Biochemist: Which surface of the target, a bacterial mRNA interferase, does this 72-residue minibinder cover?

The target sequence is: MKRGDIYTANLQPRSGAEIRSDKKPRPVIVISHDGFNQIPTWQSIIVIPISTSTAQAKRGPSVVFLPQGSGGLNYDSIAVCHQITTLDRNKLVHKLGKLSADSLQQVEEGIKIALDML

The starting binder is: GEEEEEKILSDEERARLIAEKVAELKELASKYPNKRKMAFVINNFKRYAAAANTKRDILDWMEGDKAFIESQ

Predicted starting complex, target first:
Amino acid sequence: MKRGDIYTANLQPRSGAEIRSDKKPRPVIVISHDGFNQIPTWQSIIVIPISTSTAQAKRGPSVVFLPQGSGGLNYDSIAVCHQITTLDRNKLVHKLGKLSADSLQQVEEGIKIALDML
Amino acid sequence: GEEEEEKILSDEERARLIAEKVAELKELASKYPNKRKMAFVINNFKRYAAAANTKRDILDWMEGDKAFIESQ
Repeated sequence: MKRGDIYTANLQPRSGAEIRSDKKPRPVIVISHDGFNQIPTWQSIIVIPISTSTAQAKRGPSVVFLPQGSGGLNYDSIAVCHQITTLDRNKLVHKLGKLSADSLQQVEEGIKIALDML
Repeated sequence: GEEEEEKILSDEERARLIAEKVAELKELASKYPNKRKMAFVINNFKRYAAAANTKRDILDWMEGDKAFIESQ
């Protein structure tokens, strides 16, 4: 896996969303450094969750719009950068595709907004 | 929800609304010195709004952007 790849992942629900633990794998963007991503024994992968609930998600500049077709996504989606998290490597199931350099840069700016680094 | 805010926008209606709301966001953002941050906020709004179906969707998204700008 490489930085900017989109995978389906088995996410644990956050507090208040535990009843959704049986939902299908959700798309995530791999954002961790490739120096770690490409080591098979390195388990901790940093990801950004993707949601198709563009009309119902919390809004603000830490939420980056990804049009249908971005990185193999089937629907208009959002990258929820303030929900940046780590997953074990074995939680990444299928590669859907890879973001363009431009889309990855937009997600990077959203992460900087979420972390107050812009 | 008002019925007019939930109707599907024509391309012309969407473009006019986006231009109006971008001007509003730019005016609000002009009070703050970090131009790169403000440009990202406004461009991120424009990308979403170009694909949004209804006025309500655009306004709902914009509320987060306004709250963020006002907190700077």

Structural biologist: It covers the target's last helix and tail, along with a neighbouring loop and strands. All structures and binding effects here are computed predictions, not measurements. Binder helix 2 supplies most contacts, helped by the loop before it and by helix 3.

Biochemist: The start is our working design, against which each mutant is judged. What does N34H/W61Y/F68I do?

Structural biologist: It is predicted to bind far worse. Originally, loop residue N34 hydrogen-bonds to the backbone of target L118. In helix 3, W61 rests on target R59, V63 and I78, and F68 on target P61 and I113. The mutant cannot be placed reliably, and no single replacement can be blamed.

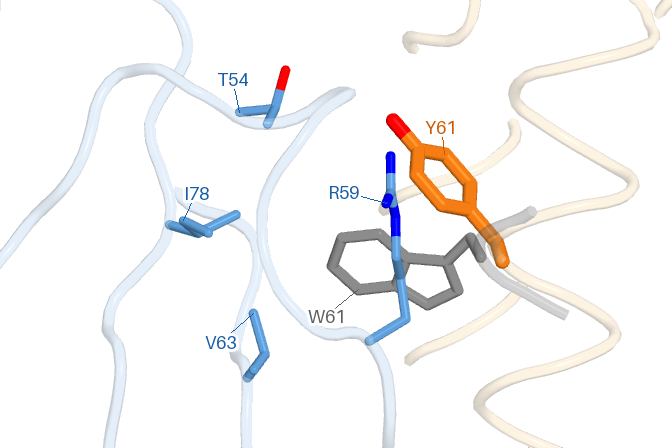
W61Y is overlaid on the earlier pose near target T54, R59, V63 and I78, with the old side chain gray, the new one orange and target residues blue. Here and below, any dashes link polar atoms that lie close in one sampled model; only those that persist from model to model count as bonds in the text.

Biochemist: And D65V, in helix 3?

Structural biologist: That gives a far poorer predicted binder, with no dependable pose. D65 only grazes target G60 and P61, so contacts explain little. Perhaps valine, which branches next to the backbone, suits the helix badly.

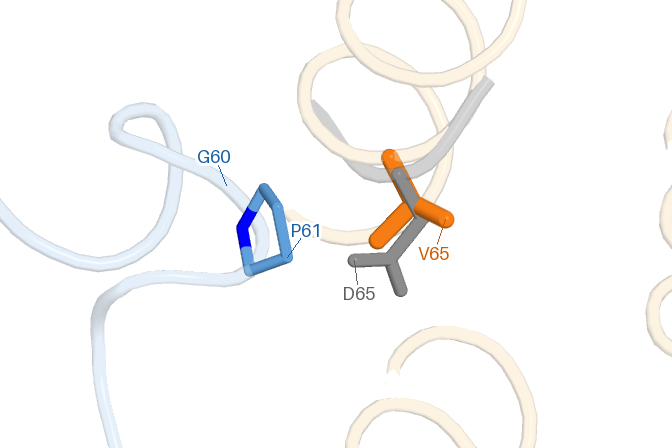
D65V is shown beside target G60 and P61.

Biochemist: What about F68R?

Structural biologist: It is far inferior by the score. Its placement is uncertain, but a charged arginine probably makes a poor substitute for a ring lying on the target's nonpolar P61 and I113.

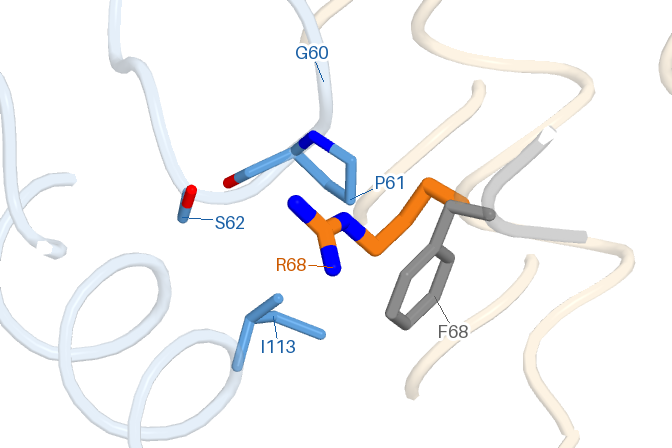
F68R is overlaid on the earlier pose near target G60, P61, S62 and I113.

Biochemist: How does R47K/D57E fare?

Structural biologist: It is predicted to bind much worse, although both charges are preserved. R47 in helix 2 touches and hydrogen-bonds to target Q106, while D57 in helix 3 has no steady partner. Lysine may not reproduce arginine's bonding geometry, but no trustworthy pose shows which replacement matters.

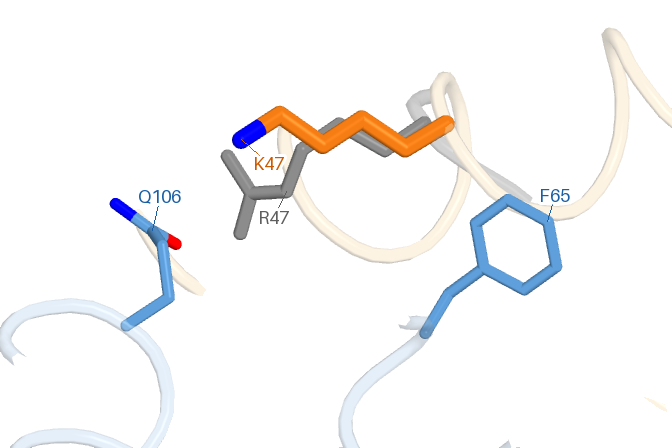
R47K is shown with target F65 and Q106.

Biochemist: What happens with K37M/F40Y/V41M, all in helix 2?

Structural biologist: This mutant is far inferior by the score. M37 still touches target I113 and L118 but loses lysine's salt bridge to target D116. F40 lies on target P61, Q106, E109, G110 and I113; tyrosine gives up G110 and hydrogen-bonds to the P61 backbone. M41, like valine, meets target P61. Binder N44 and R47 gain bonds to the target's F65 backbone, while R47 loses its bond to target Q106. The missing charge or an awkward hydroxyl may outweigh the gains.

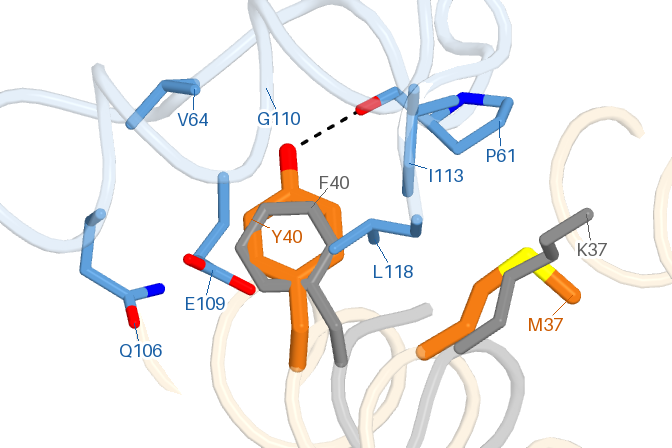
F40Y and K37M appear among target P61, Q106, E109, G110, I113 and L118.

Biochemist: And N34L alone?

Structural biologist: It is a much poorer predicted binder and finds no convincing pose. Leucine's side chain cannot hydrogen-bond to the backbone of target L118, which suggests that asparagine's bond matters.

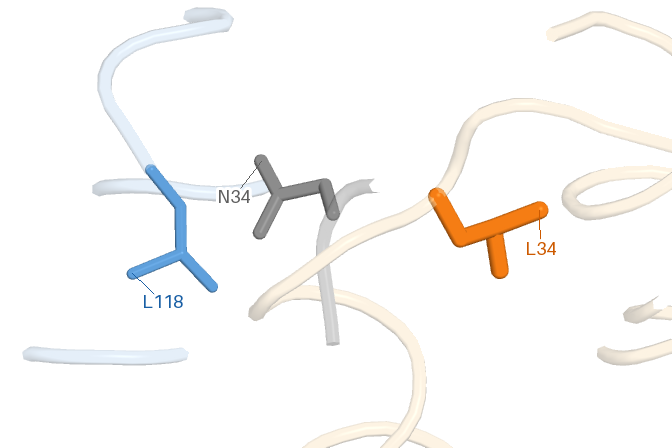
N34L is shown beside target L118.

Biochemist: What of F40K/D65H/F68Y?

Structural biologist: It is predicted to bind far worse, and its position is unresolved. Both phenylalanines originally cover target P61 and I113, with D65 at the edge. Adding a charge and a hydroxyl over that greasy patch is plausibly costly.

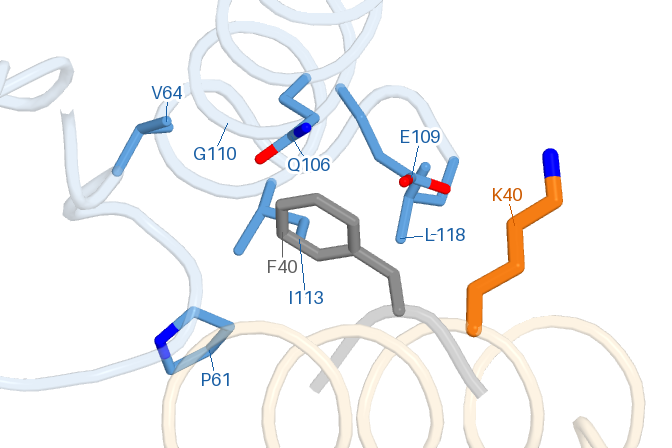
F40K appears among target P61, Q106, E109, G110 and I113.

Biochemist: And R36K/A51E/D65T?

Structural biologist: It is far inferior by the score, without a reliable pose. In helix 2, R36 forms a salt bridge with target E109 and touches target L118, while A51 sits against target F65. Glutamate may crowd that ring, and threonine branches like valine, but the effects cannot be separated.

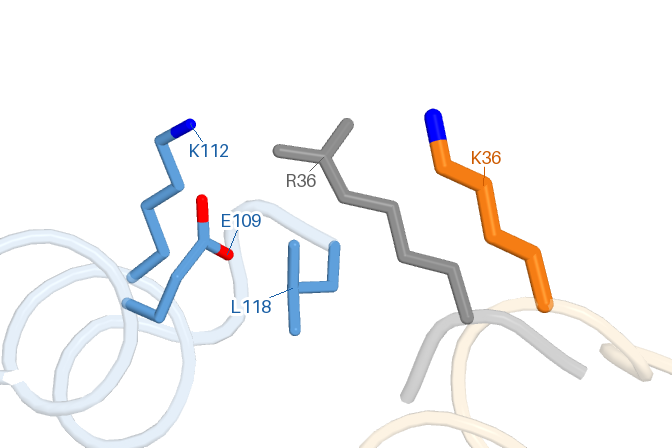
R36K is shown with target E109, K112 and L118.

Biochemist: What does F40M/W61K do?

Structural biologist: It is predicted to bind better and becomes the working design. M40 touches target E109 and L118, covering less than the ring does. K61 trades tryptophan's contacts for target K58 and a hydrogen bond to the target's G60 backbone. Binder N44 and R47 gain bonds to the backbone of target P61 and F65, respectively. These bonds may offset the losses: binder R36 releases target E109 and L118, and binder K37 leaves target I113.

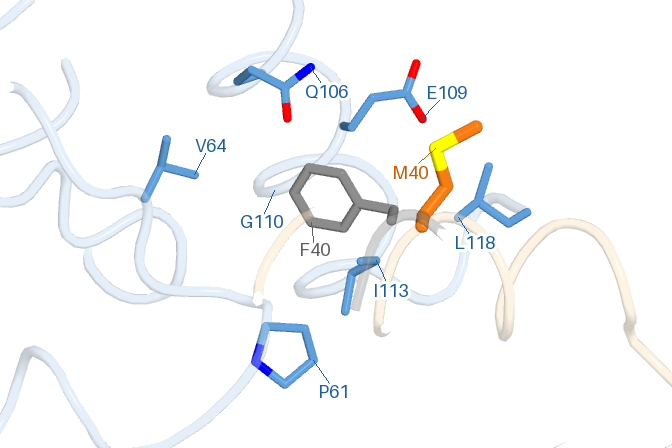
F40M appears among target P61, E109, G110, I113 and L118.

Biochemist: How about Y48Q, in helix 2?

Structural biologist: It is a far poorer predicted binder. Y48 lies against target A57 and K58. Glutamine keeps A57 and bonds to its backbone, but target K58 loses contact with binder positions 48, 57 and 61. The broad ring seems to support this whole edge.

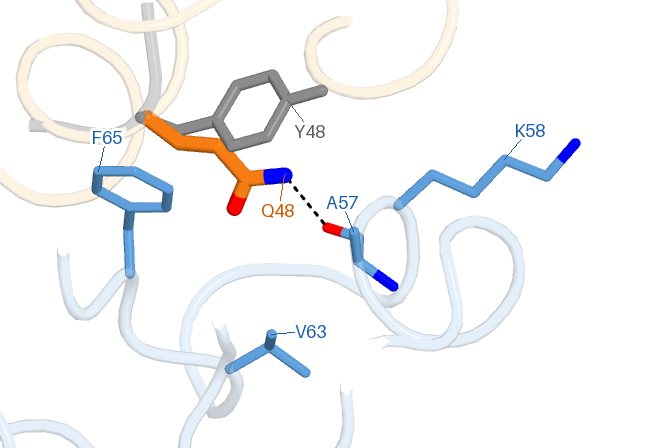
Y48Q is shown with target A57, K58, V63 and F65.

Biochemist: And I18V/M40F/M62Y?

Structural biologist: It is superior by the score, so all three replacements join the working design. Restored F40 adds target G110 and I113 to methionine's contacts. Binder R36 and K37 recover their lost partners, though N44 and R47 lose their new backbone bonds. Positions 18, in helix 1, and 62, in helix 3, have no steady target contact before or after. The ring is a plausible contributor, but its effect is not isolated.

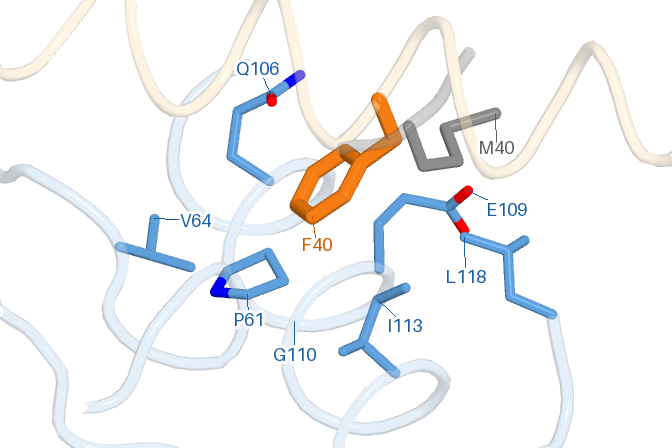
M40F appears among target E109, G110, I113 and L118.

Biochemist: What comes of N34Q/R47M/G64D?

Structural biologist: It is predicted to bind worse. Q34 loses the bond to target L118. In the working design R47 forms a salt bridge with target D102; methionine keeps only the contact with target Q106. In helix 3, G64 skims target K58 and G60, whereas aspartate meets target R59. The lost polar links may outweigh that and other new contacts.

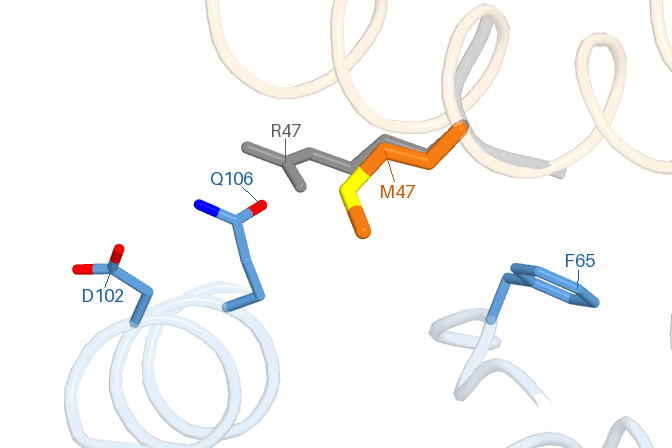
R47M is shown with target F65, D102 and Q106.

Biochemist: And R47M/D60L?

Structural biologist: This too is a poorer predicted binder. M47 again touches target Q106 without bridging to target D102, while helix 3 position 60 shifts from target K58 to R59. Both mutants point toward a role for arginine's charge, though neither tests it alone.

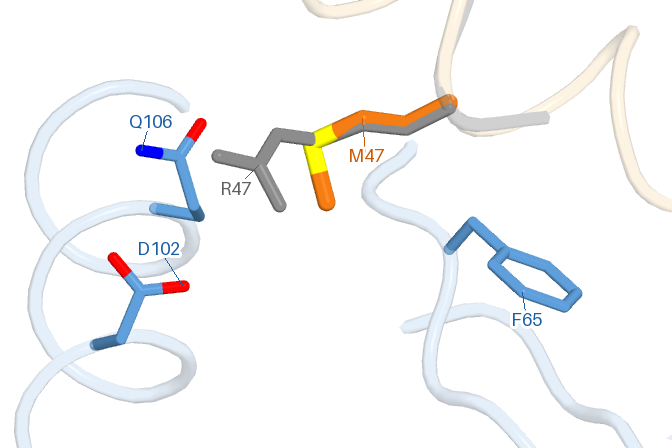
R47M appears beside target F65, D102 and Q106.

Biochemist: What does D65Q do?

Structural biologist: It is predicted to bind about equally well, so the working design keeps D65. Glutamine rests more fully on target G60 and P61, and hydrogen bonds appear elsewhere, but binder Y48 loses target I78 and binder K61 loses target A57. Apparently the negative charge is dispensable in this design.

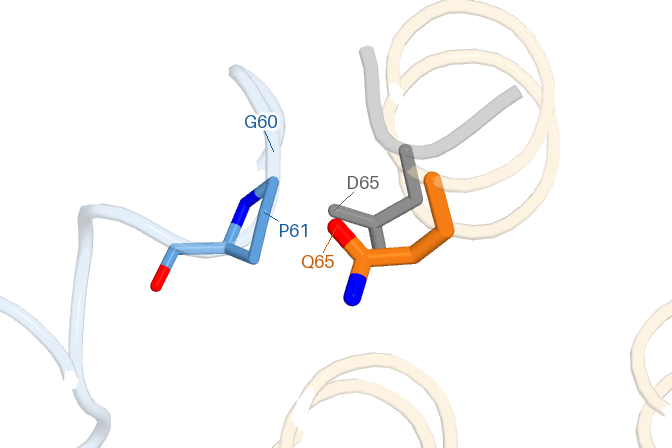
D65Q is shown beside target G60 and P61.

Biochemist: And F40R/N44L/Y48V?

Structural biologist: It is far inferior by the score and has no credible pose. Arginine brings charge to F40's largely nonpolar seat. Leucine cannot make the hydrogen bond from N44, in helix 2, to the target's V63 backbone. Valine is probably too short to span target A57, F65 and I78 as Y48 does. Any of these could contribute.

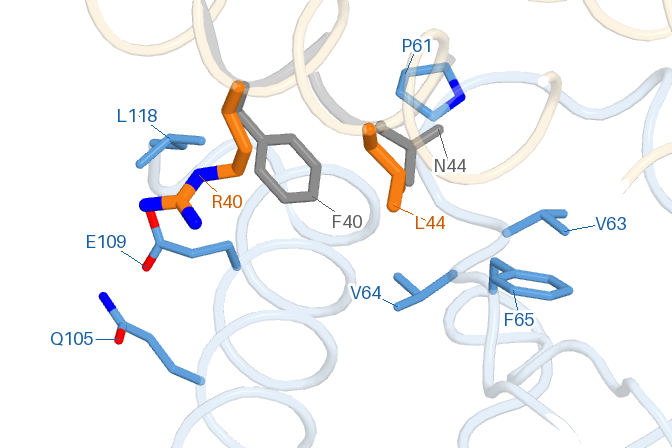
F40R and N44L are overlaid on the earlier pose near target P61, V63, F65, E109 and L118.

Biochemist: How does Y48V/D57M/F68Y compare?

Structural biologist: It is predicted to bind much worse. V48 merely brushes target V63 and F65. M57 touches target T54 without aspartate's hydrogen bond, and binder R47 swaps its bridge to target D102 for a bond to target Q106. Y68 retains phenylalanine's contacts. Lost packing at 48 is a reasonable suspect, given Y48Q.

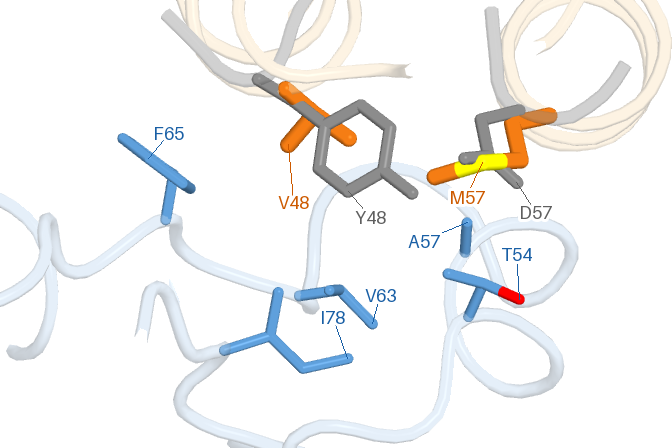
Y48V and D57M appear with target T54, A57, V63, F65 and I78.

Biochemist: What about N34F?

Structural biologist: It is inferior by the score. The ring finds no lasting partner in place of the bond to target L118, and binder N44, Y48 and D60 each lose some packing. Bulk seems no substitute for a well-placed amide.

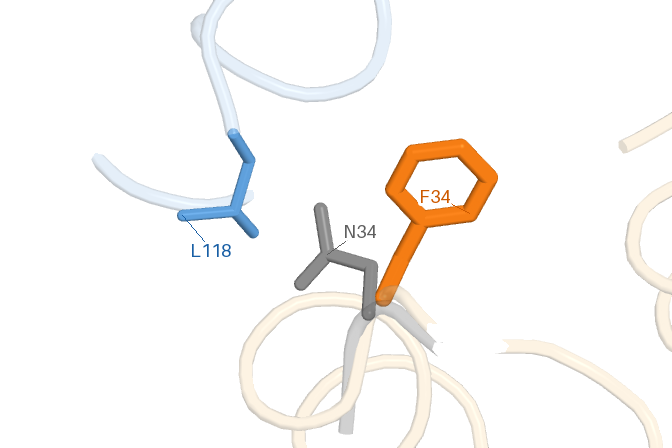
N34F is shown beside target L118.

Biochemist: And R36Y?

Structural biologist: It is a better predicted binder and is carried forward. Arginine pairs with target E109 but sits near the target's positive K112. Tyrosine hydrogen-bonds to E109 and lies against both it and target L118. Relief of repulsion probably helps, even though binder K37 loses its salt bridge to target D116.

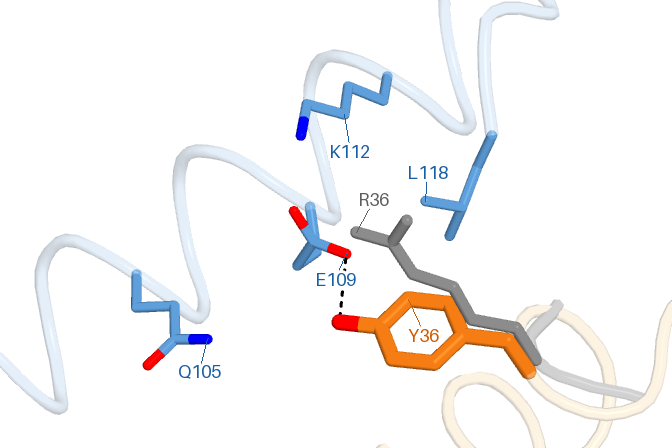
R36Y is shown with target Q105, E109, K112 and L118.

Biochemist: Which design is best overall?

Structural biologist: The one carrying I18V/R36Y/W61K/M62Y, with position 40 back to phenylalanine. It is predicted to bind far better than the start, and its interface is modelled with confidence.

Its sequence is: GEEEEEKILSDEERARLVAEKVAELKELASKYPNKYKMAFVINNFKRYAAAANTKRDILDKYEGDKAFIESQ

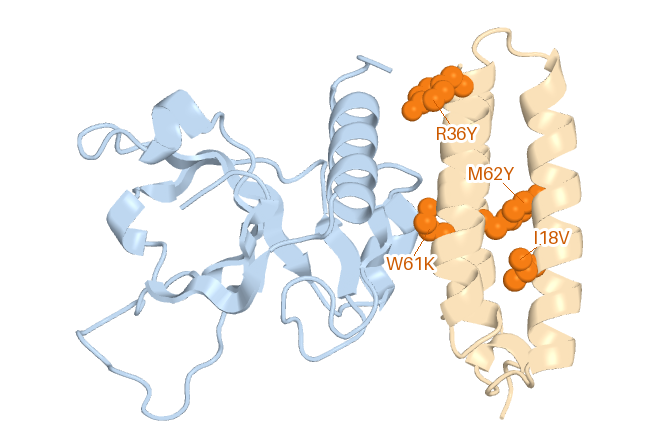
The whole final complex shows the target in pale blue and the binder in pale orange, with side chains that differ from the start as orange spheres.

Biochemist: So what does this target want from a binder?

Structural biologist: The predictions favor aromatic rings on its nonpolar patches: binder F40 over target G110, I113 and L118, binder F68 on target P61 and I113, and binder Y48 against target A57 and I78. Around them, they favor hydrogen-bond donors for exposed backbone, with binder N34, N44 and K61 reaching target L118, V63 and G60, respectively, although only N34 is tested alone. At binder position 36, neutral tyrosine suits the target's mixed E109 and K112 charges, and more tentative evidence supports keeping R47.

They disfavor charge at binder position 68 and probably 40, smaller side chains at 48, hydrophobic ones at 34, and branching next to the backbone at 65. Extra hydrogen bonds do not reliably improve predicted binding when packing is lost along the way.